The target is a tautomerase-like protein from Pseudomonas. Its binding site spans the N-terminus, several helices and strands, and nearby loops.

Target sequence: MPTINIRSGFLGISEKKKIALKVARELKGHGLDPAHCMVIFSALDEDSVFSAGLSMPINHGDSKKSRVFFIRASIAASRDQFFRKDFATQLFNFFNAQFADVFFYLQYEDVFPESVFYSTGEALNNAAIKG

Starting antibody Fv: VH: EVQLQQSGPGLVKPSQTLSLTCAISGDSNAISKHIWNWIRQSPSRGLEWLGRTDTRFGLDNDYAVSVKSRITINPDTSKNQFSLQLNSVTPEDTAVYYCARSGEPAGSFSGHVFLDVWGQGTMVTVSS VL: QAVVTQPASVSGSPGQSITISCTGTSSDIGGYNKVSWYQQHPGKAPKLIIYETSKRPSGISYRFSGSKSGNTASLTISGLQAEDEANYYCSSFYRSLSFGGGTKVTVL

Predicted starting complex, target first:
């Protein structure tokens, strides 16, 4: 179950929906089931990120829209470099087209499907096998 | 048990619309439970995937680039069937057409990338 | 043209083992990508015999096995029988489902 954690400045619901849809489409394009792909948004306060000892602006002053996107993508450790490069590239192009002067950072977190558990109802499932 | 039954005309004139229907038996409300595909086969192109529909989410259908401008796949949950429309056909569209169900992946890091149940096939000839 | 490549034909005698190759790239066959195999007898619809590279659907003989190494997937038919004479197609997925050109298996 791939999980995409996005930390950013301000995003309205419409922007969150567009981002989540883009993520689902790209994962589906790589043969994944969108039903098992999650996007989690977390808002950053001003003065929450420092670089070179200086506070990094989180939002544009005039538009109040996010200037930063810190993305952690939890994916199967067996995913190869073609997937990693393509997925990162497609997301970067999307953010660059939708937001001005964006700092984009994406890091993969490798997970083993056999170590991932979830439930959508009565049963506890393992991500390496159905049910 | 689960069977896909195809119907539609076998002869279509050039420039017209090819329309086919695939009805599912042996699994009620199947359209909303699975991903449904259209494939065609001809001597010159072999097996060619045309597209699929997944009604579980508000995602668009997936269509092959070669037909994307002319194809529509329509699910019909109430009739437990789905259809293919291919506009502006030419003799190049002459083929046996199949509907098929995507199979269930083994785990949640895998997806629906294989076809486990197929319809009987419908020979469609595009000729004046 | 098919994205993935198969030999046009393979033949064997009853009781022998044969292997059909399916060769592509890292974007379609290699790495995490999954391969499926279909059997088609003349005048019939294709039938799934291997999914997710090496798994058999219920009702498929243990004589059929699948594997993958690098950018090449393989279907092996052991104990070759007359009923195995058919066309065999491999398939992979990236943005769309792609089929190989097919391999005609002849039982001598």
């Amino acid at each position: 179950m791939p999980t995409i954690n996005i930390r950013s400045g301000f995003l309205g619901i419409s922007e969150k929906k567009k981002i989540a849809l883009k993520v689902a489409r790209e994962l589906k394009g790589h043969g994944l089931d969108p039903a098992h792909c999650m996007v989690i948004f977390s808002a950053l306060d001003e003065d929450s990120v420092f670089s070179a000892g200086l506070s990094m602006p989180i939002n544009h002053g005039d538009s109040k829209k996010s200037r930063v996107f810190f993305i952690r993508a939890s994916i199967a450790a067996s995913r190869d470099q073609f997937f990693r490069k393509d997925f990162a590239t497609q997301l970067f192009n999307f953010f660059n087209a939708q937001f001005a002067d964006v700092f984009f950072y994406l890091q993969y977190e490798d997970v083993f499907p056999e170590s991932v558990f979830y439930s959508t109802g009565e049963a506890l499932n393992n991500a390496a096998i159905k049910g | 048990e689960v069977q896909l039954q195809q119907s539609g005309p076998g002869l279509v004139k050039p420039s017209q619309t090819l329309s086919l229907t695939c009805a599912i038996s042996g699994d009620s409300n199947a359209i909303s439970k699975h991903i449904w595909n259209w494939i065609r086969q001809s001597p010159s192109r072999g097996l060619e995937w045309l597209g699929r529909t997944d009604t579980r989410f508000g995602l668009d259908n997936d269509y092959a680039v070669s037909v994307k401008s002319r194809i529509t796949i329509n699910p019909d949950t109430s009739k437990n069937q789905f259809s293919l429309q291919l506009n502006s056909v030419t003799p190049e569209d002459t083929a046996v057409y199949y509907c098929a169900r995507s199979g269930e992946p083994a785990g949640s890091f895998s997806g629906h990338v294989f076809l486990d149940v197929w319809g009987q096939g419908t020979m469609v000839t595009v000729s004046s | 043209q098919a994205v993935v490549t198969q030999p046009a034909s393979v033949s064997g005698s009853p009781g022998q083992s044969i292997t059909i190759s399916c060769t592509g790239t890292s974007s379609d066959i290699g790495g995490y990508n999954k391969v499926s195999w279909y059997q088609q007898h003349p005048g019939k619809a294709p039938k799934l015999i291997i999914y997710e590279t090496s798994k058999r659907p219920s009702g498929i003989s243990y004589r059929f096995s699948g594997s993958k190494s690098g950018n090449t997937a393989s279907l092996t038919i052991s104990g070759l029988q007359a009923e195995d004479e058919a066309n065999y197609y491999c398939s992979s997925f990236y943005r769309s489902l792609s089929f190989g050109g097919g391999t005609k298996v002849t039982v001598l």

Heavy- and light-chain residues carry H: and L:, target residues have no prefix, and numbering runs sequentially along each chain. All structures and effects on binding are computed, not measured. Each step modifies the parent sequence, the best design so far, and only improvements are carried forward.

## Step 1

Problem: True or false: with H:D60F and L:Y32F, the antibody no longer binds as well as the parent sequence.

Solution: True, it is predicted to bind less well. H:Phe60 trades a salt bridge with Arg25 for packing against Leu21 and Lys28. Without its hydroxyl, L:Phe32 leaves Ala76 and Arg79 and only grazes Ser78. Either loss could be responsible.

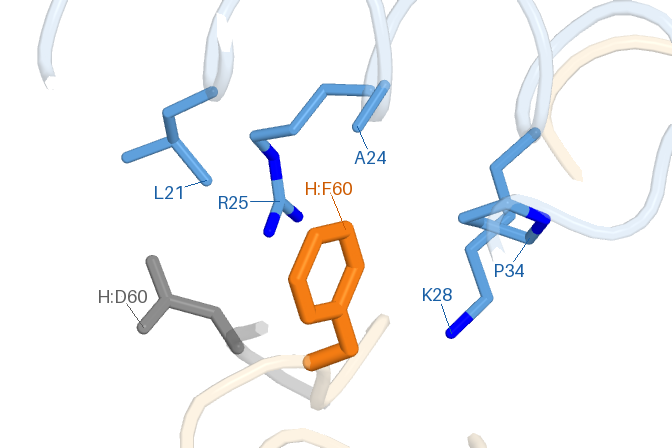
H:D60F is shown near Leu21, Arg25 and Lys28, with the old side chain gray, the new one orange and target residues blue. Only one of the repeated predictions is pictured each time, with dashes for its possible hydrogen bonds; the description keeps to bonds found in a majority of the models.

## Step 2

Problem: Would L:S27G with L:Y94T hurt the antibody's grip?

Solution: Yes, predicted binding weakens greatly, and no reliable complex emerges. Both original residues rest against Phe82, and L:Tyr94 also meets His30 and hydrogen-bonds to Asp86. The smaller replacements probably cannot span these contacts.

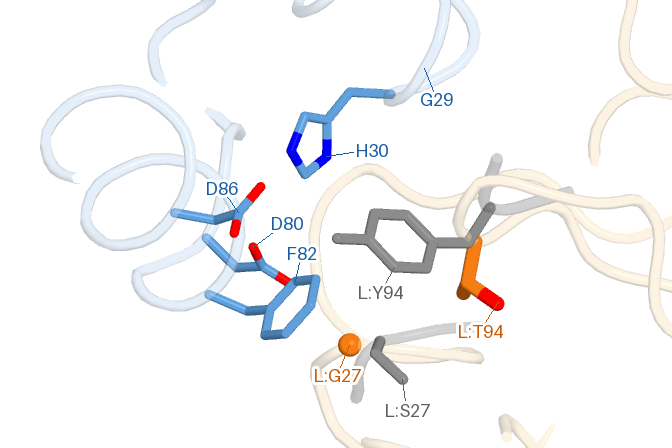
L:Y94T and L:S27G are shown with His30, Phe82 and Asp86.

## Step 3

Problem: Does H:G107V with H:F109Y improve binding?

Solution: No, modelled binding worsens. In CDR-H3, H:Phe109 fills a largely nonpolar pocket formed by Met1, Pro2, Ile75, Ala76, Val111, Pro113, Val116 and Ala127. Tyrosine keeps only Pro113 and Ala127 and shifts toward Asp33 and His36, perhaps because its hydroxyl fits poorly. H:Val107 stays peripheral, while Lys130 loses its salt bridge to H:Glu104 and backbone hydrogen bond to H:Ala106.

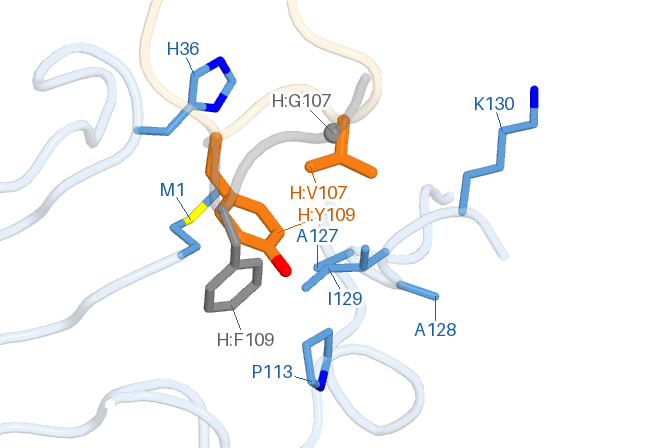
H:F109Y and H:G107V appear near His36, Pro113 and Ala127, with the old binder laid onto the new pose.

## Step 4

Problem: True or false: H:D54N with H:G107N weakens binding.

Solution: True, and the predicted loss is large. Originally, H:Asp54 only brushes Lys28, and H:Gly107 skims Ala127 through Lys130. The variant cannot be placed reliably, and such faint contacts do not explain why.

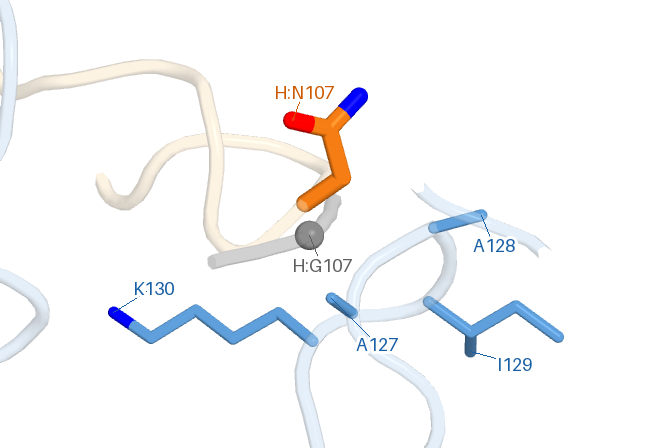
H:G107N is shown beside Ala127 through Lys130.

## Step 5

Problem: Would H:S108P with H:F109W loosen the antibody's hold?

Solution: No, binding is expected to hold steady. Tryptophan occupies much of the pocket and hydrogen-bonds to the Ala127 backbone. Proline retains packing with Met1, His36 and Tyr118 but loses serine's hydrogen bonds, and both Lys130 links disappear. Gains and losses may cancel.

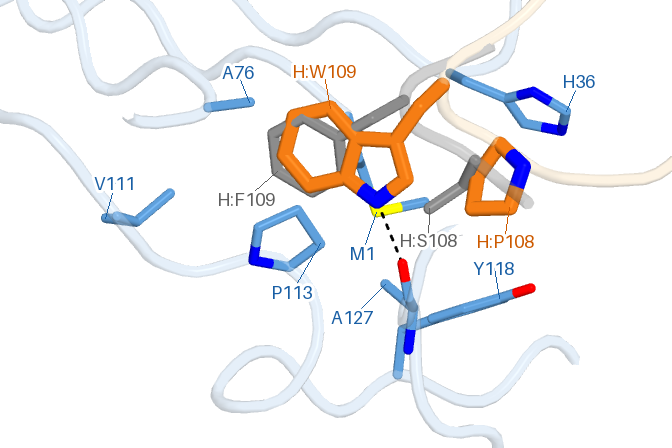
H:F109W and H:S108P are shown with Met1, His36, Pro113 and Ala127.

## Step 6

Problem: Does H:L59P with H:F109W strengthen binding?

Solution: No, the prediction is roughly neutral. Tryptophan again fills the pocket and bonds to Ala127, while proline gives up leucine's contacts with Leu21 and Pro34. Lys28 exchanges H:Asp62 for H:Asp54 and H:Asp60 as salt-bridge partners, and the Lys130 bridge is lost.

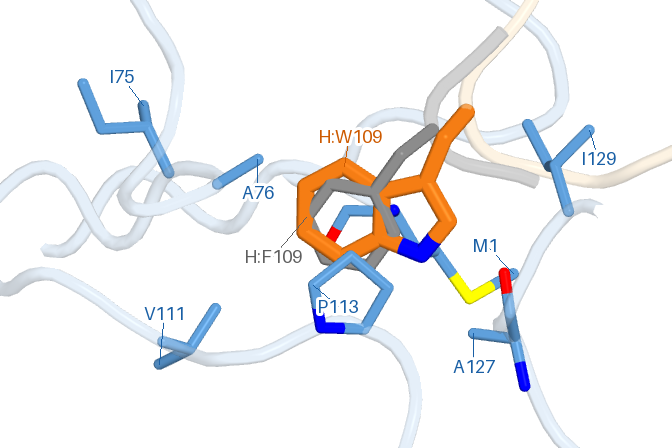
H:F109W is shown among Ile75, Val111, Pro113 and Ala127.

## Step 7

Problem: True or false: with H:D60Q and H:G107F, binding falls below that of the parent sequence.

Solution: True, far below in the prediction, which finds no dependable arrangement. Glutamine lacks the charge that pairs H:Asp60 with Arg25, and phenylalanine may crowd the loop that H:Gly107 skims.

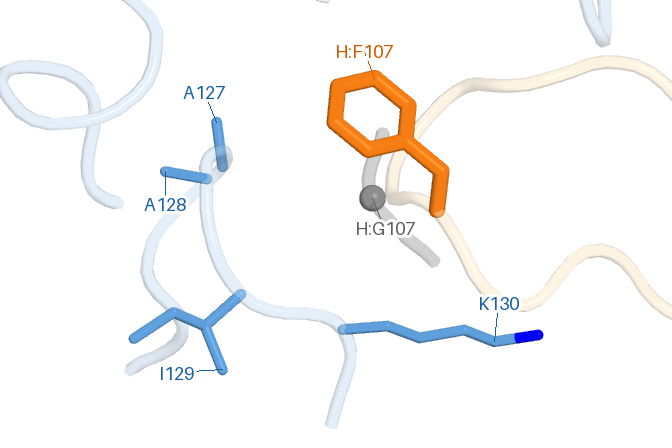
H:G107F appears alongside Ala127 through Lys130.

## Step 8

Problem: Would H:D60R with H:E104D hurt binding?

Solution: Yes, it is expected to weaken it. H:Arg60 reverses the charge facing Arg25, loses that salt bridge and merely grazes Lys28. H:Asp104 keeps its charge but no longer holds Lys130, plausibly because it is shorter than glutamate.

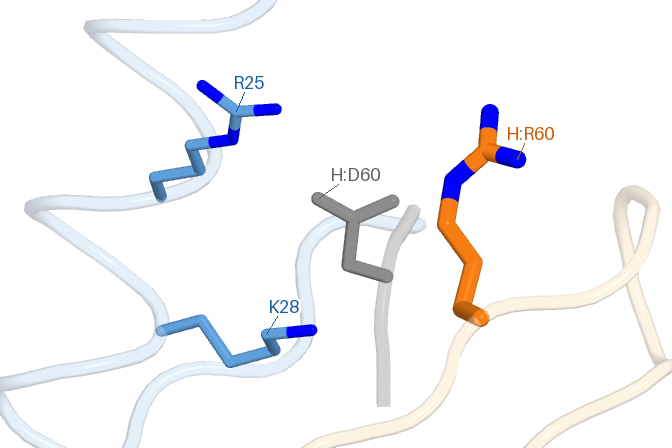
H:D60R is shown with Arg25 and Lys28.

## Step 9

Problem: Does H:G111Y with L:Y32K improve binding?

Solution: No, computed binding is worse. H:Tyr111 keeps the backbone bond to Gly31 and adds packing with Lys28 and Gly31 through Pro34. However, L:Lys32 loses Ala76 and Arg79, H:Ser108 stops packing against Met1, and both Lys130 links break. The added contacts apparently do not repay these losses.

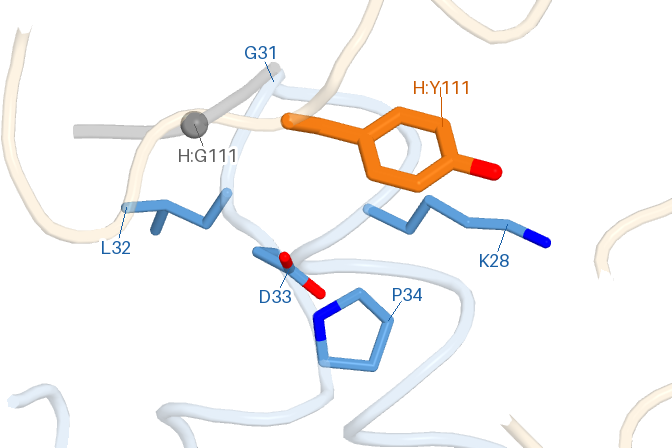
H:G111Y is shown with Lys28 and Gly31 through Pro34.

## Step 10

Problem: True or false: H:D60Y with H:P105Y reduces binding.

Solution: True, predicted binding drops sharply, leaving the antibody's position uncertain. H:Pro105 has only a glancing contact with Lys130, but its rigid ring may shape CDR-H3. Removing the acid opposite Arg25 is another likely cost.

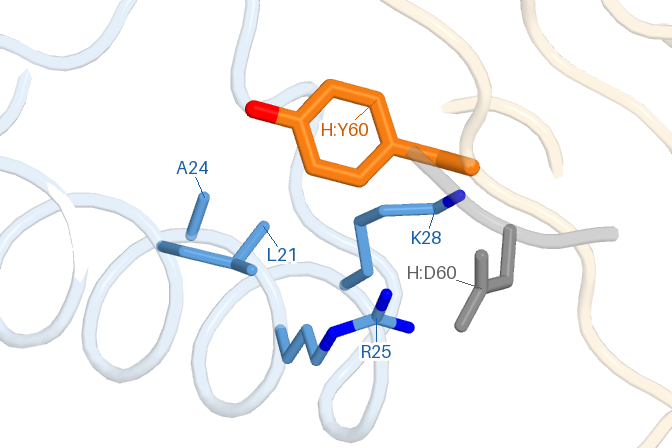
H:D60Y appears near Leu21, Ala24, Arg25 and Lys28.

## Step 11

Problem: Would H:L59P with L:Y94T weaken the grip?

Solution: Yes, severely in the prediction, with no trustworthy complex. H:L59P is tolerated alongside tryptophan in step 6, so suspicion falls on losing L:Tyr94 from His30, Phe82 and Asp86, although neither replacement is tested alone.

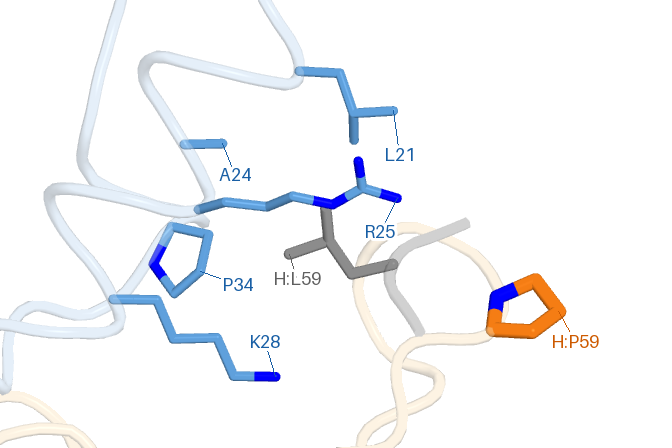
H:L59P is shown near Leu21 and Pro34, with the variant laid onto the earlier design's pose.

## Step 12

Problem: Does H:A106P with H:F109M help binding?

Solution: No, predicted binding declines. Proline, which has no backbone NH, loses the hydrogen bond to Lys130, and the H:Glu104 salt bridge goes too. Flexible methionine contacts only Met1 and His36, leaving most of the pocket, so hydrophobicity alone seems insufficient to seat a side chain there.

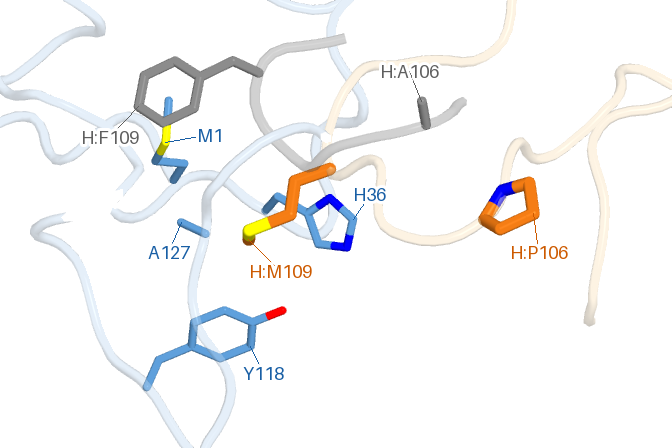
H:F109M and H:A106P appear with Met1, His36 and Tyr118, with the old binder laid onto the new pose.

## Step 13

Problem: True or false: with H:G111F and L:Y94G, the antibody binds less well.

Solution: True, far less well by computation, and its placement is unresolved. Glycine removes the entire side chain serving His30, Phe82 and Asp86, while H:Phe111 adds bulk where the backbone bonds to Gly31. Both may contribute.

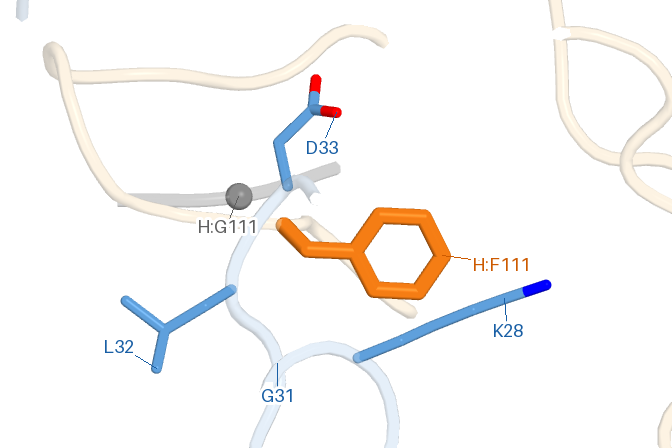
H:G111F is shown with Lys28 and Gly31 through Asp33.

## Step 14

Problem: Would H:F57V with H:F109D hurt the antibody's grip?

Solution: No, it is predicted to improve it, and both replacements enter the parent sequence. H:Val57 keeps the Pro34 and Ala35 contacts with less bulk, and nearby H:Leu59 gains Ala24 and Lys28. H:Asp109 leaves most of the pocket but retains Pro113 and hydrogen-bonds through its backbone to Arg79, while H:Ser108 loses packing. Better seating of CDR-H2 may outweigh these losses, though the contacts do not fully explain the gain.

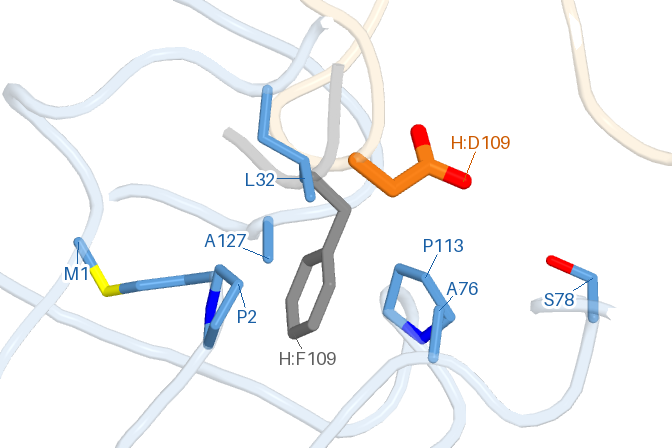
H:F109D is shown with Met1, Ala76, Ser78 and Pro113.

## Step 15

Problem: Does H:S110Y with L:F93T improve on the new parent sequence?

Solution: No, predicted binding is much worse, with no convincing fit. L:Phe93 lies against Gly29 and Gly31, whose exposed backbone probably suits a flat ring better than threonine. H:Ser110 just reaches Gly31 and Asp33, where tyrosine may lack room.

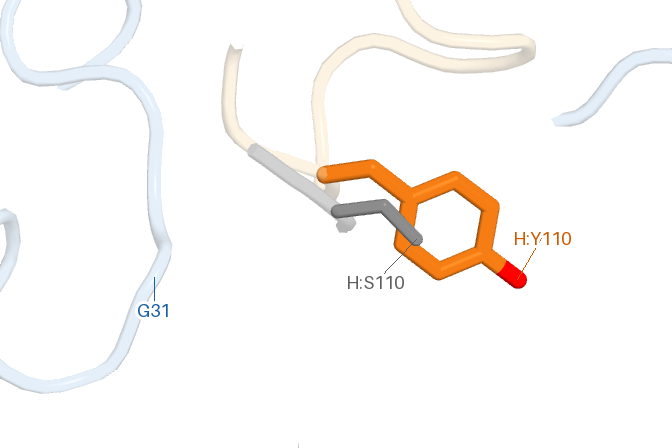
H:S110Y is shown beside Gly31.

## Step 16

Problem: True or false: with H:G107S and H:D109W, the antibody no longer binds as well as the parent sequence.

Solution: False; it is now predicted to bind better, and both replacements are kept. Tryptophan refills the nonpolar pocket and hydrogen-bonds to the Pro113 backbone. H:Ser107 settles against Ala128, and H:Ser108 regains packing with Met1 and His36. The prolines in steps 5 and 6 may have masked a benefit of tryptophan, but H:Ser107 or H:Val57 could also matter.

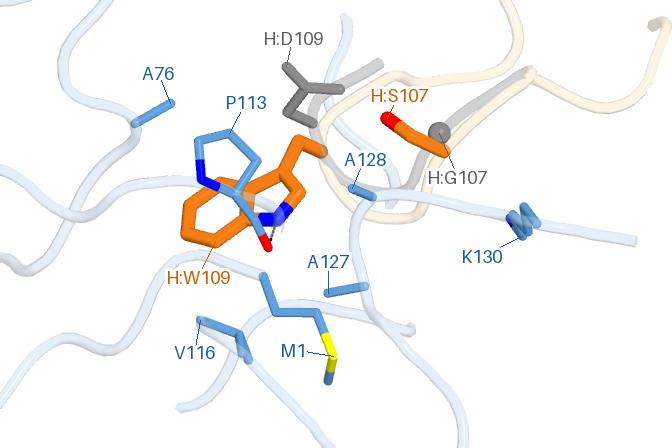
H:D109W and H:G107S are shown with Met1, Pro113, Val116 and Ala128.

## Step 17

Problem: Would H:G111H with L:Y94L harm binding?

Solution: Yes, the modelled loss is large. Leucine keeps Phe82 but loses His30 and the Asp86 hydrogen bond. H:His111 exchanges the Gly31 backbone bond for bonds to His30 and Arg79. Like charges also approach, H:Arg52 near Lys28 and H:Asp54 near Asp33, possibly adding repulsion.

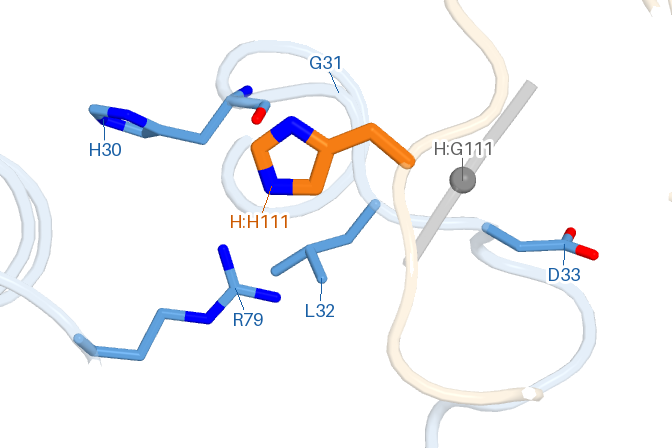
H:G111H is shown with His30, Gly31, Leu32 and Arg79.

## What the target wants

The best design comes from step 16 and carries H:F57V, H:G107S and H:F109W relative to the start. It is predicted to bind far better than the starting antibody, with moderate confidence in its interface.

Final sequence: VH: EVQLQQSGPGLVKPSQTLSLTCAISGDSNAISKHIWNWIRQSPSRGLEWLGRTDTRVGLDNDYAVSVKSRITINPDTSKNQFSLQLNSVTPEDTAVYYCARSGEPASSWSGHVFLDVWGQGTMVTVSS VL: QAVVTQPASVSGSPGQSITISCTGTSSDIGGYNKVSWYQQHPGKAPKLIIYETSKRPSGISYRFSGSKSGNTASLTISGLQAEDEANYYCSSFYRSLSFGGGTKVTVL

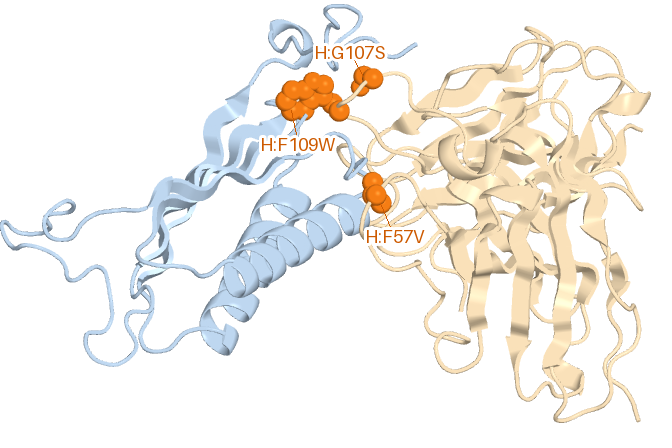
The final complex shows the target in pale blue, the binder in pale orange and side chains that differ from the start as orange spheres.

The predictions favor tryptophan at H:109, filling the nonpolar pocket while donating a hydrogen bond, supported by small serines at H:107 and H:108 and glycine at H:111. They favor nonpolar H:Val57 and H:Leu59 near Pro34 and Ala35, and acidic H:Asp60 and H:Glu104 opposite Arg25 and Lys130. In the light chain, they favor keeping aromatic L:Tyr32, L:Phe93 and especially L:Tyr94, which combines ring packing with a bond to Asp86.

They disfavor variants that replace L:Tyr94, remove the H:Asp60 charge, or put bulky side chains at H:107, H:110 or H:111. Because replacements always come in pairs, each single-position preference remains an inference.